# Antibody Fv against an LprI-like N-terminal domain: interface notes

## Sequences

The target is a bacterial lysozyme inhibitor LprI-like N-terminal domain-containing protein. The binder is an antibody Fv, with one heavy and one light variable domain.

Target sequence: MSSFRHVVIAGLMAAIVQPVLAADEGLSQTFATCMDQAGGVTPSMVECMNAETERQDVRLNKTYKDIMAGLSPERKKQLQEAQRLWLKYRKANCDFYYDPDGGTIARVSANDCFMSATAARAKELEAFKQQE

Starting design, heavy and light chains: VH: EVQLQESGPSLVKPSQTLSLTCSVTGDLFIFERWSWIRKFPGNKLEYMGYIDFDDETIYHPSLKSRISITRDTSKNQYYLQLNSVTTEDTATYYCASDDRGVWGAGTTVTVSS VL: DIVLTQSPATLSVTPGDSVSLSCRASQSVGDNLHWYQQKSHESPRLLIKYASIRASGIPSRFSGSGSGTDFTLSINSVETEDFGMYFCQQSRSDLLTFGGGTKLEIK

The predicted pose of the binder on its target:
Amino acid sequence: MSSFRHVVIAGLMAAIVQPVLAADEGLSQTFATCMDQAGGVTPSMVECMNAETERQDVRLNKTYKDIMAGLSPERKKQLQEAQRLWLKYRKANCDFYYDPDGGTIARVSANDCFMSATAARAKELEAFKQQE
Amino acid sequence: EVQLQESGPSLVKPSQTLSLTCSVTGDLFIFERWSWIRKFPGNKLEYMGYIDFDDETIYHPSLKSRISITRDTSKNQYYLQLNSVTTEDTATYYCASDDRGVWGAGTTVTVSS
Amino acid sequence: DIVLTQSPATLSVTPGDSVSLSCRASQSVGDNLHWYQQKSHESPRLLIKYASIRASGIPSRFSGSGSGTDFTLSINSVETEDFGMYFCQQSRSDLLTFGGGTKLEIK
């Protein structure tokens, strides 16, 4: 056995890797309920994901505004540049998932990309705000 | 909810500059693309361009030499200037939030001597 | 420029009829295709975003379908307040473009 401690050291990484990451992204309970009700039906799942992306955009916008209010002018410029590049990256990256021949799975994958990227960015900025 | 309202002259003479203001109220999004769109007689829509939150602009190629879109974040306003207008610039002008698909009420501008 | 071609140009119907409006893109836009309604003397109102997602507050009689180059707006059981112009718009590129519109009018 080994070790339980090797699993804990690697398992600190494995315990960290448990699906806590989905909970750590801060997706809403409203999204979870919506997906349960969608029952694997693509149009319903896409609606759930789009609605959650909108909620996550609000979260991201609020956190960005709060950080900007406390930054010096030079630091404001740095964050503006990073955010502009991130917005362009999100669109380009997630639009790549819209394979014109990929059917309904491509649509689900693209919407999941928008939702997950937005939640992750909001969380990243929230972590910066917590440090001050 | 975001609300947009256009203001400016309804009549402009040929060769002059058309200047319009868009006033934005309500729930403001920092990451918005703020655009100008016009509707010609005959219901044709033309996307004129946008300004985003870090002042990047994109303009319709046919307008690039005479259009300017700017903003004043302290007033929550953004502006259209269209230089050297002709009668072909007669249209209803709208400001819009591209990301939310929300448009102002529109203002009709006639270019005539 | 991505050209959007809408058909028919005019559609005359009686309230209660179900209709379909077509939008074809000159190149693939994926799901970056949106539908607007503009009634007389009003500003455009977003109906459908990303080909198939109803905007907030839009009645369920409106639905969108398609992807890539061929898109359809469907209205089940047209109501009297639905008459007006319908435009498709793409957002695949930063330079947005619109279709020429379909006029939905009472027969």

Residues are numbered sequentially along each chain as shown, not by an antibody scheme. All structures here are computed models, and whether a mutation helps or hurts binding is likewise a computational prediction that no experiment has confirmed.

## The site

The antibody sits on a mostly helical surface of the target. The heavy chain covers a patch where Leu60, Tyr64 and Leu87 lie among polar and charged residues such as Asn61, Gln83, Arg84 and Lys88. Heavy Phe31 and Phe53 fill much of it. The light chain reaches target Asn50 and Glu54 on one side and Lys91, Asp95, Tyr98 and Arg107 on the other. The reference is the best design so far, and each new design is compared with it.

## CDR-H1 and the light-chain tip

Here heavy R33D is examined. Arg33 is in CDR-H1, close to target Lys88, which carries the same charge. Binding to the target is predicted to be diminished by the mutation, so the reference stays as it was. The modelled antibody shifts, leaving Asp33 with only marginal contact to target Ser3 and Arg5. An acid near Lys88 might look attractive on charge alone, but the model does not keep that arrangement, and the contacts do not show why.

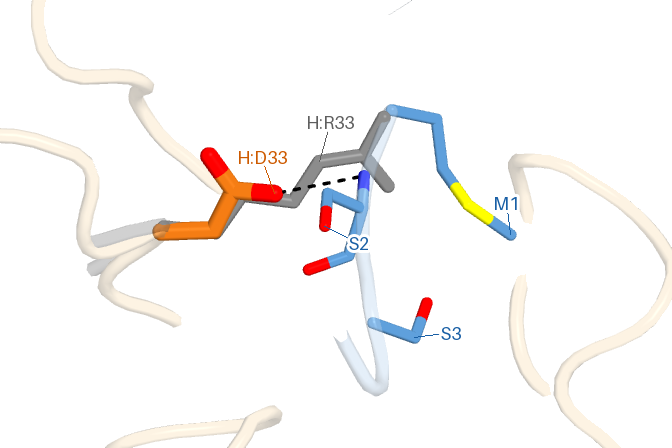
Close-up of heavy R33D with target Met1, Ser2 and Ser3; the old side chain is gray, the new one orange and the target's residues blue. Dashes in these pictures mark polar contacts in a single prediction; the description keeps to bonds found in a majority of the models.

The next mutation is light D31F, in CDR-L1. Asp31 packs against target Tyr98 and Arg107 and forms a salt bridge with Arg107. Under D31F, binding to the target is predicted to be better, and Phe31 enters the reference. The salt bridge is gone; Phe31 instead packs against Tyr98, Ala110 and Phe114. A likely reason is that an aromatic ring suits this largely nonpolar group better than a charged side chain does.

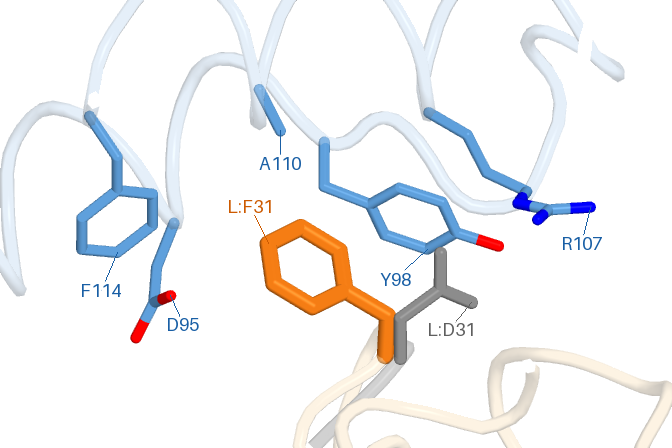
Close-up of light D31F with target Asp95, Tyr98, Arg107, Ala110 and Phe114.

Two mutations come together next: heavy F31Y and light I53V. Heavy Phe31 packs against target Leu60, Asn61, Tyr64, Gln83 and Leu87, while light Ile53, in CDR-L2, packs against Val46 and Asn50. Once both are in the sequence, affinity is expected to be about unchanged, and neither is carried forward. Tyr31 keeps all five packing contacts, and its side chain adds a hydrogen bond to the backbone of target Asp57. The smaller Val53 keeps only Asn50. A gain on one side may offset a loss on the other, but the pair cannot be separated.

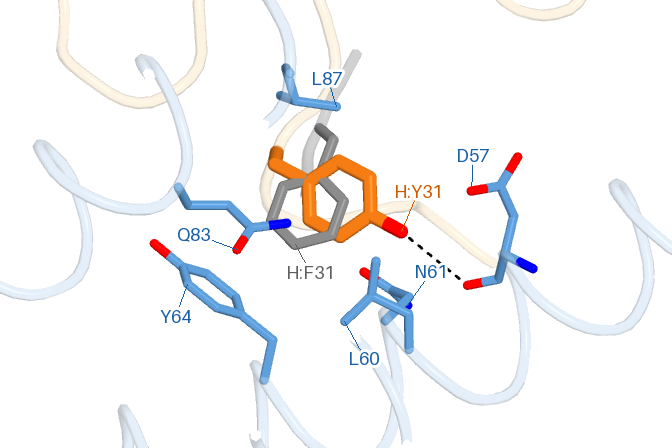
Close-up of heavy F31Y with target Asp57, Leu60, Asn61, Tyr64, Gln83 and Leu87.

Here heavy F31D is examined, at the same five-residue patch. Binding to the target is predicted to be strongly diminished by it, and the reference keeps Phe31. The antibody shifts in the model and Asp31 holds no steady contact. Heavy Ile30 loses target Lys65, heavy Phe53 loses Gln83, and light Asn32 loses its hydrogen bond to Asp95; the one gain is light Tyr50 packing on Tyr98. A small, charged side chain probably cannot replace a large nonpolar one between Leu60 and Leu87.

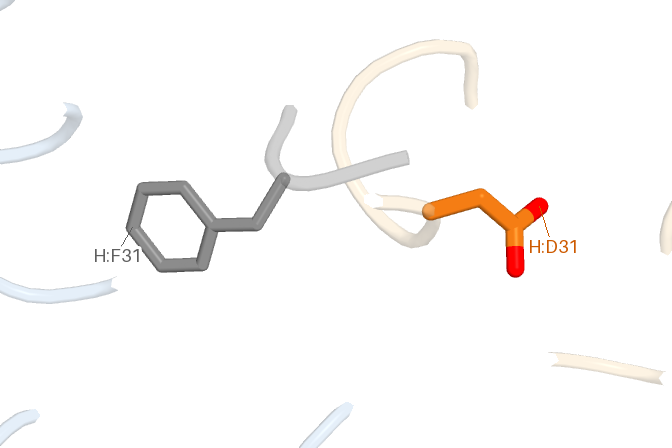
Close-up of heavy F31D, with the old binder laid onto the new pose; no target residue is close enough to be drawn.

Heavy F31M puts a flexible, nonpolar side chain in the same place. Under F31M, binding to the target is predicted to be about the same, and the reference is kept. Met31 still packs against target Leu60, Asn61, Tyr64 and Gln83, though not Leu87, and its backbone hydrogen-bonds to Asn61. Heavy Phe53 also gains a backbone hydrogen bond to Gln80. Size and nonpolar character seem to matter more here than an aromatic ring.

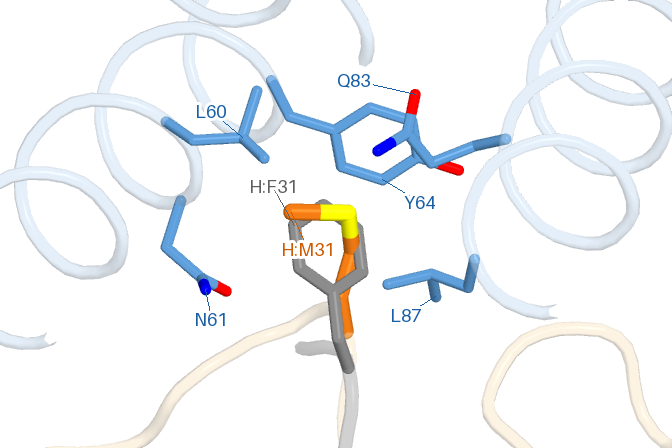
Close-up of heavy F31M with target Leu60, Asn61, Tyr64, Gln83 and Leu87.

Heavy F29Y lies nearby in CDR-H1, where Phe29 packs against target Val58 and Asn61. Once F29Y is in the sequence, affinity is expected to be about unchanged, and Phe29 remains in the reference. Tyr29 packs against the same two residues. The ring is retained, and the added hydroxyl makes no new contact.

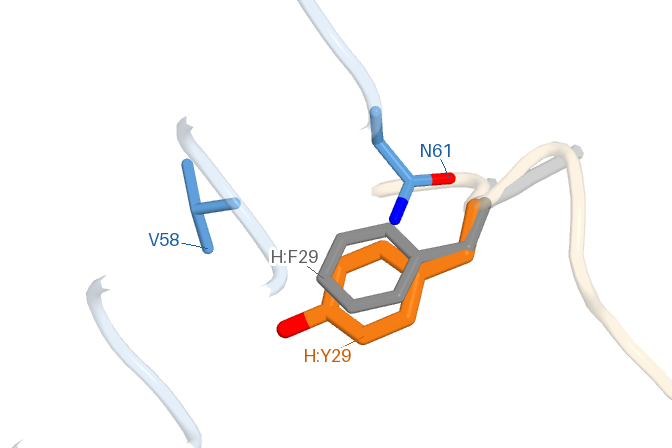
Close-up of heavy F29Y with target Val58 and Asn61.

Here heavy F31H and light S28R are examined together. Heavy Phe31 has its usual five packing partners, while light Ser28, in CDR-L1, is only marginally near target Pro100. Binding to the target is predicted to be diminished by the pair, and the reference is unchanged. His31 packs only against Asp57 and Leu87. Arg28 now packs on Pro100, and the backbone of heavy Leu28 hydrogen-bonds to Asn61, but these gains do not appear to compensate. The smaller, more polar histidine is a plausible cause, though the pairing leaves this unproven.

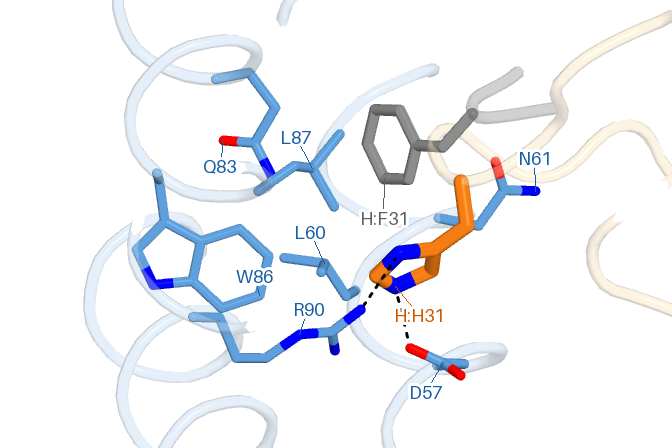
Close-up of heavy F31H with target Asp57, Leu60, Asn61, Gln83, Trp86, Leu87 and Arg90.

## Heavy 33 and the Lys91–Asp95 contact

The next design joins heavy R33K with light N32Y. In the current reference, heavy Arg33 has no steady target contact, and light Asn32 hydrogen-bonds to target Asp95. Under the two mutations, binding to the target is predicted to be better, and both enter the reference. Lys33 also makes no steady contact. Tyr32 keeps a hydrogen bond to Asp95 and packs against Lys91 and Asp95. Light Tyr50 gains a backbone hydrogen bond to Arg107, while light Ser91 loses one to Lys91. The larger contact of Tyr32 is the likelier source of the gain, but no design tests it alone.

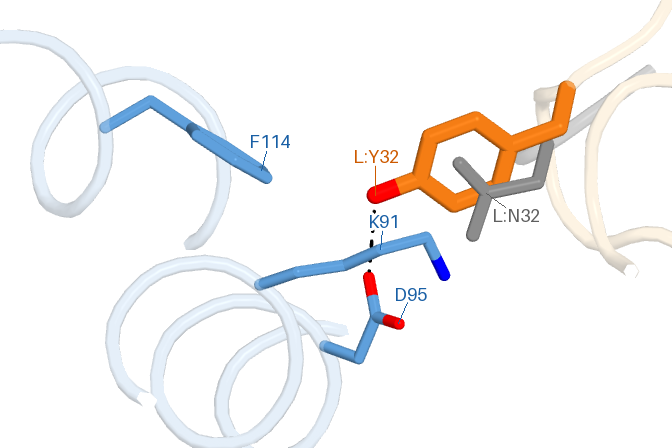
Close-up of light N32Y with target Lys91, Asp95 and Phe114.

Light Y32L and R92H are then introduced together. Tyr32 makes the contacts just described; Arg92, in CDR-L3, lies near the like-charged Lys91. Once both are in the sequence, affinity is expected to be much lower, so neither is kept. Leu32 packs only on Asp95, and His92 has no steady contact. Light Phe31 exchanges Ala110 for Pro100. Leucine cannot form the hydrogen bond to Asp95, which may contribute, but the two mutations cannot be told apart.

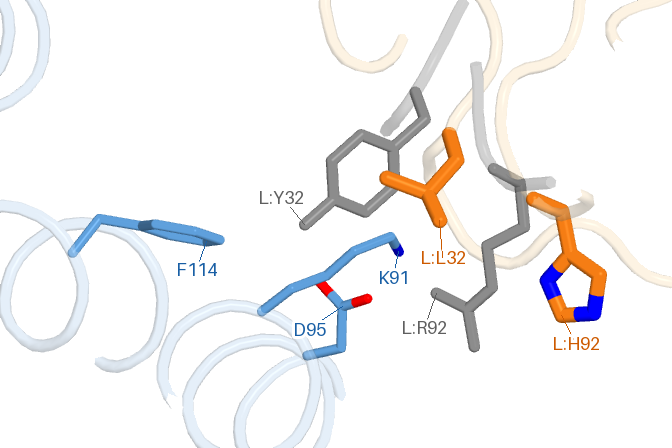
Close-up of light Y32L and R92H with target Lys91, Asp95 and Phe114.

## Light 50 and CDR-H2

Here light Y50Q is examined. Tyr50, in CDR-L2, contacts target Arg107 through a backbone hydrogen bond. Binding to the target is predicted to be essentially unaffected by the mutation, and Tyr50 stays. Gln50 makes the same backbone bond, which fits a position where the side chain matters little.

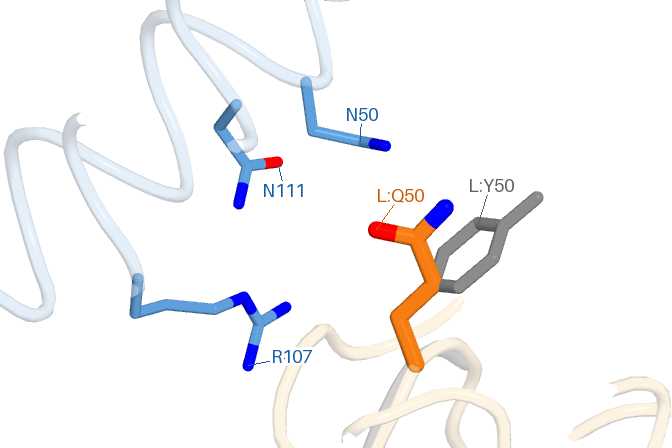
Close-up of light Y50Q with target Asn50, Arg107 and Asn111.

Heavy D54N is in CDR-H2. Asp54 packs against target Gln80 and Arg84 and forms a salt bridge with Arg84, but also lies near the like-charged Glu81. Under D54N, binding to the target is predicted to be about the same, and the reference does not change. Asn54 keeps the packing and exchanges the salt bridge for a hydrogen bond to Glu81. Losing an attraction and a repulsion together may explain the balance.

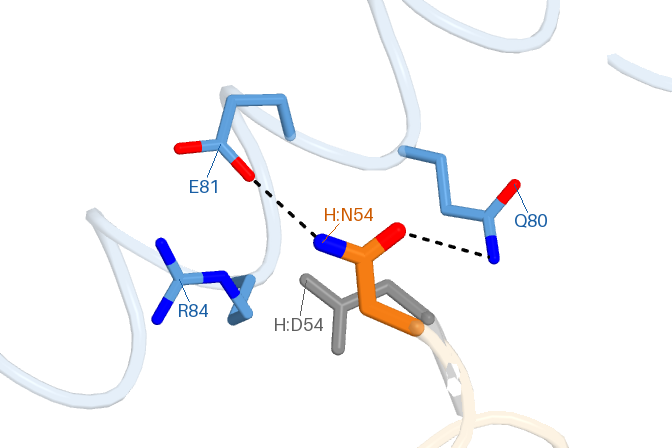
Close-up of heavy D54N with target Gln80, Glu81 and Arg84.

Heavy F53V changes the neighbouring residue. Phe53 packs against target Gln83, Arg84 and Leu87. Once F53V is in the sequence, affinity is expected to be lower, and Phe53 is retained. Val53 makes only marginal contact with Gln80 and Arg84, and heavy Phe31 loses its packing on Asn61. Valine is probably too small to fill the space.

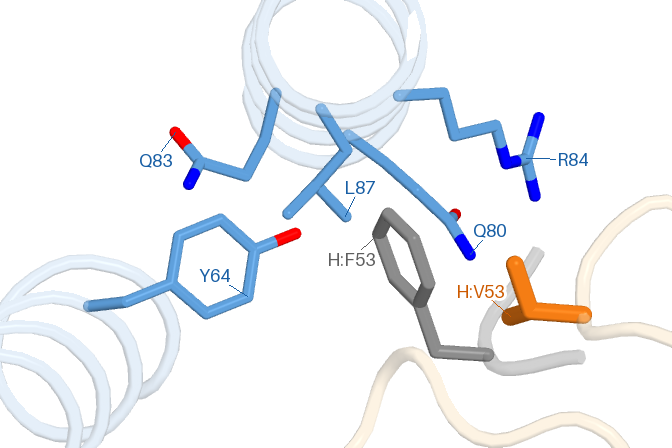
Close-up of heavy F53V with target Tyr64, Gln80, Gln83, Arg84 and Leu87.

Here heavy E56Q is examined. Glu56, also in CDR-H2, is only loosely placed near target Arg84 and Lys88 in this reference. Binding to the target is predicted to be about unaffected by the mutation, which is not carried forward. Gln56 stays marginally near Arg84. With so little contact at the outset, removing the charge has little to disturb.

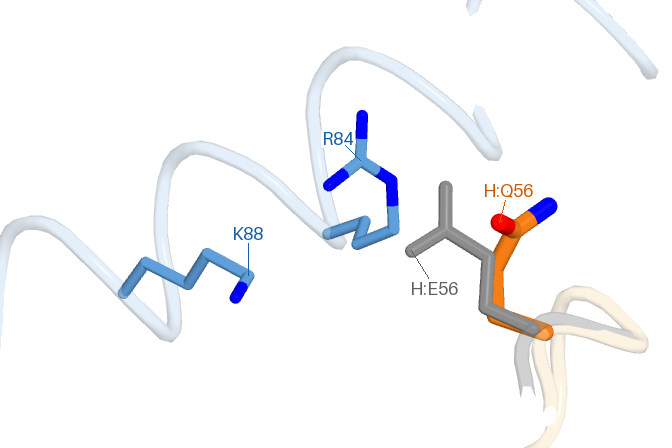
Close-up of heavy E56Q with target Arg84 and Lys88.

## The light-chain edge, and CDR-L1 again

Light I53F enlarges the CDR-L2 residue that packs on target Val46 and Asn50. Under I53F, binding to the target is predicted to be far worse, and Ile53 stays. Phe53 packs against both residues and Glu47 as well, so the contacts alone do not explain the loss. The larger ring may fit poorly, but the model does not show this directly.

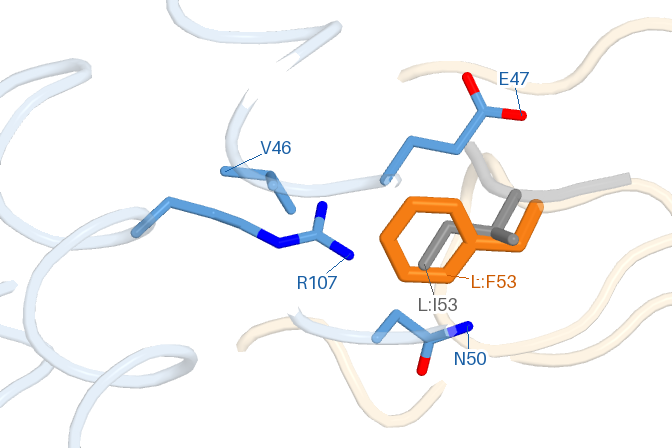
Close-up of light I53F with target Val46, Glu47, Asn50 and Arg107.

Light F31D restores the starting residue within the current reference, where Phe31 packs against target Tyr98, Arg107 and Ala110. Once F31D is in the sequence, affinity is expected to be lower, and Phe31 is kept. Asp31 packs on Tyr98 and regains the salt bridge with Arg107, which light Ser52 also hydrogen-bonds. As before, these polar contacts do not seem to make up for the lost aromatic packing.

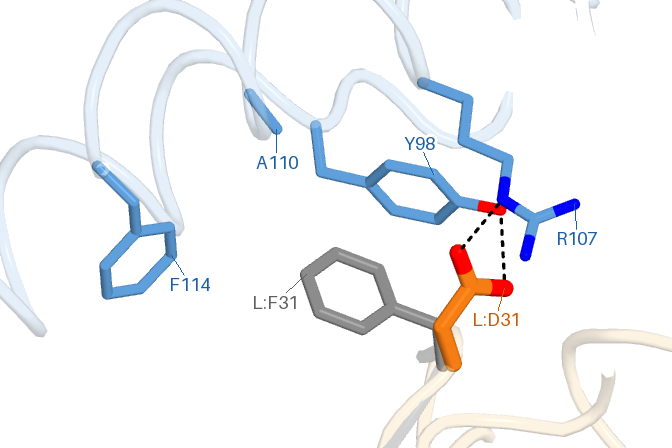
Close-up of light F31D with target Tyr98, Arg107, Ala110 and Phe114.

Here light Y32P and R92F are examined together. Tyr32 packs on target Lys91 and Asp95 and hydrogen-bonds to Asp95; Arg92 sits near Lys91. Binding to the target is predicted to be strongly diminished by the pair, and the reference stands. Pro32 has no steady contact. Phe92 makes a backbone hydrogen bond to Lys91, and light Arg54 gains a salt bridge with Glu47, but light Phe31 loses Ala110 and light Tyr50 loses its bond to Arg107. Loss of the Tyr32 contacts is a likely factor, though not an isolated one.

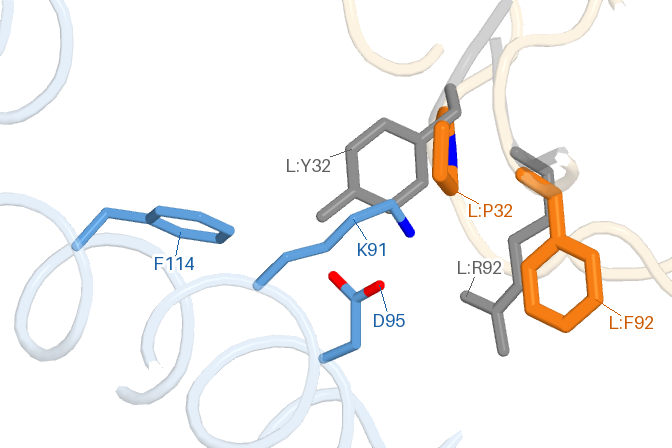
Close-up of light Y32P and R92F with target Lys91, Asp95 and Phe114.

## Heavy 30 and light 52

Heavy I30A and light S52T come together. Ile30, in CDR-H1, packs on target Tyr64 and Lys65 and makes a backbone hydrogen bond to Asn61. Light Ser52, in CDR-L2, is marginally near Glu47 and Arg107. Under the two mutations, binding to the target is predicted to be better, and both join the reference. Ala30 keeps all of Ile30's listed contacts, and Thr52 remains only marginally near Arg107. The contacts do not account for the gain, nor show which mutation brings it.

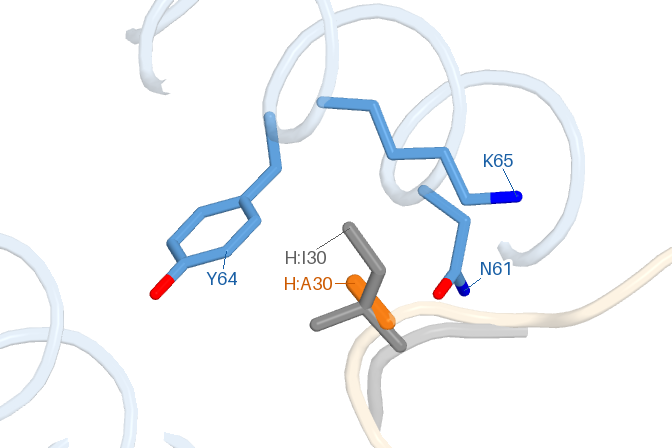
Close-up of heavy I30A with target Asn61, Tyr64 and Lys65.

## The final reference

The best design overall carries heavy I30A and R33K with light D31F, N32Y and S52T. It is predicted to bind far better than the starting design.

Final design, heavy and light chains: VH: EVQLQESGPSLVKPSQTLSLTCSVTGDLFAFEKWSWIRKFPGNKLEYMGYIDFDDETIYHPSLKSRISITRDTSKNQYYLQLNSVTTEDTATYYCASDDRGVWGAGTTVTVSS VL: DIVLTQSPATLSVTPGDSVSLSCRASQSVGFYLHWYQQKSHESPRLLIKYATIRASGIPSRFSGSGSGTDFTLSINSVETEDFGMYFCQQSRSDLLTFGGGTKLEIK

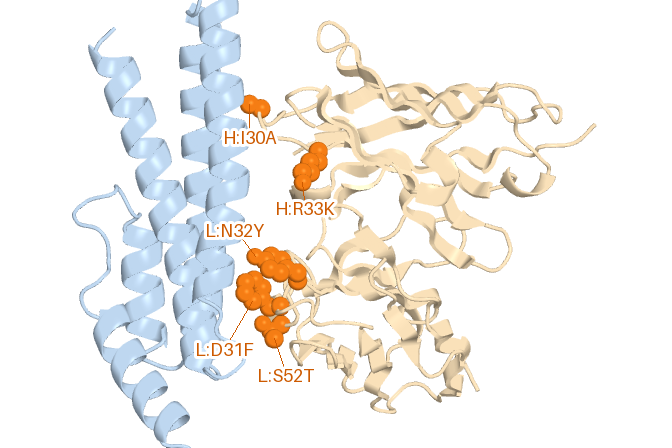
The whole final complex, with the target pale blue, the binder pale orange and the side chains that differ from the start as orange spheres.

## What this target wants from a binder

The predictions favor large nonpolar side chains on the heavy chain's central patch. Position 31 serves Leu60, Tyr64 and Leu87 well as Phe or Met; Tyr also holds up, though tested only alongside a light-chain mutation. Asp is strongly disfavored, and His fares worse in a pair. Position 53 favors Phe over the smaller Val, and position 29 accepts either Phe or Tyr.

On the light chain, position 31 favors Phe over Asp in both backgrounds tested, despite the acid's salt bridge with Arg107. Position 32 appears to want Tyr, which can both pack and hydrogen-bond beside Lys91 and Asp95, but every test there included a second mutation. Position 53 favors Ile and disfavors Phe; Val is roughly neutral in a pair.

Charge and polarity are more negotiable at heavy 54 and 56, where Asn and Gln do about as well as the acids, and at light 50, where the backbone makes the contact. Heavy 33 disfavors Asp. Lys33, Ala30 and light Thr52 belong to improved pairs, so their separate value remains open. The main things to avoid are acids in place of the aromatic residues at heavy 31 and light 31, undersized side chains at heavy 53, and the assumption that an added contact or salt bridge always improves predicted binding.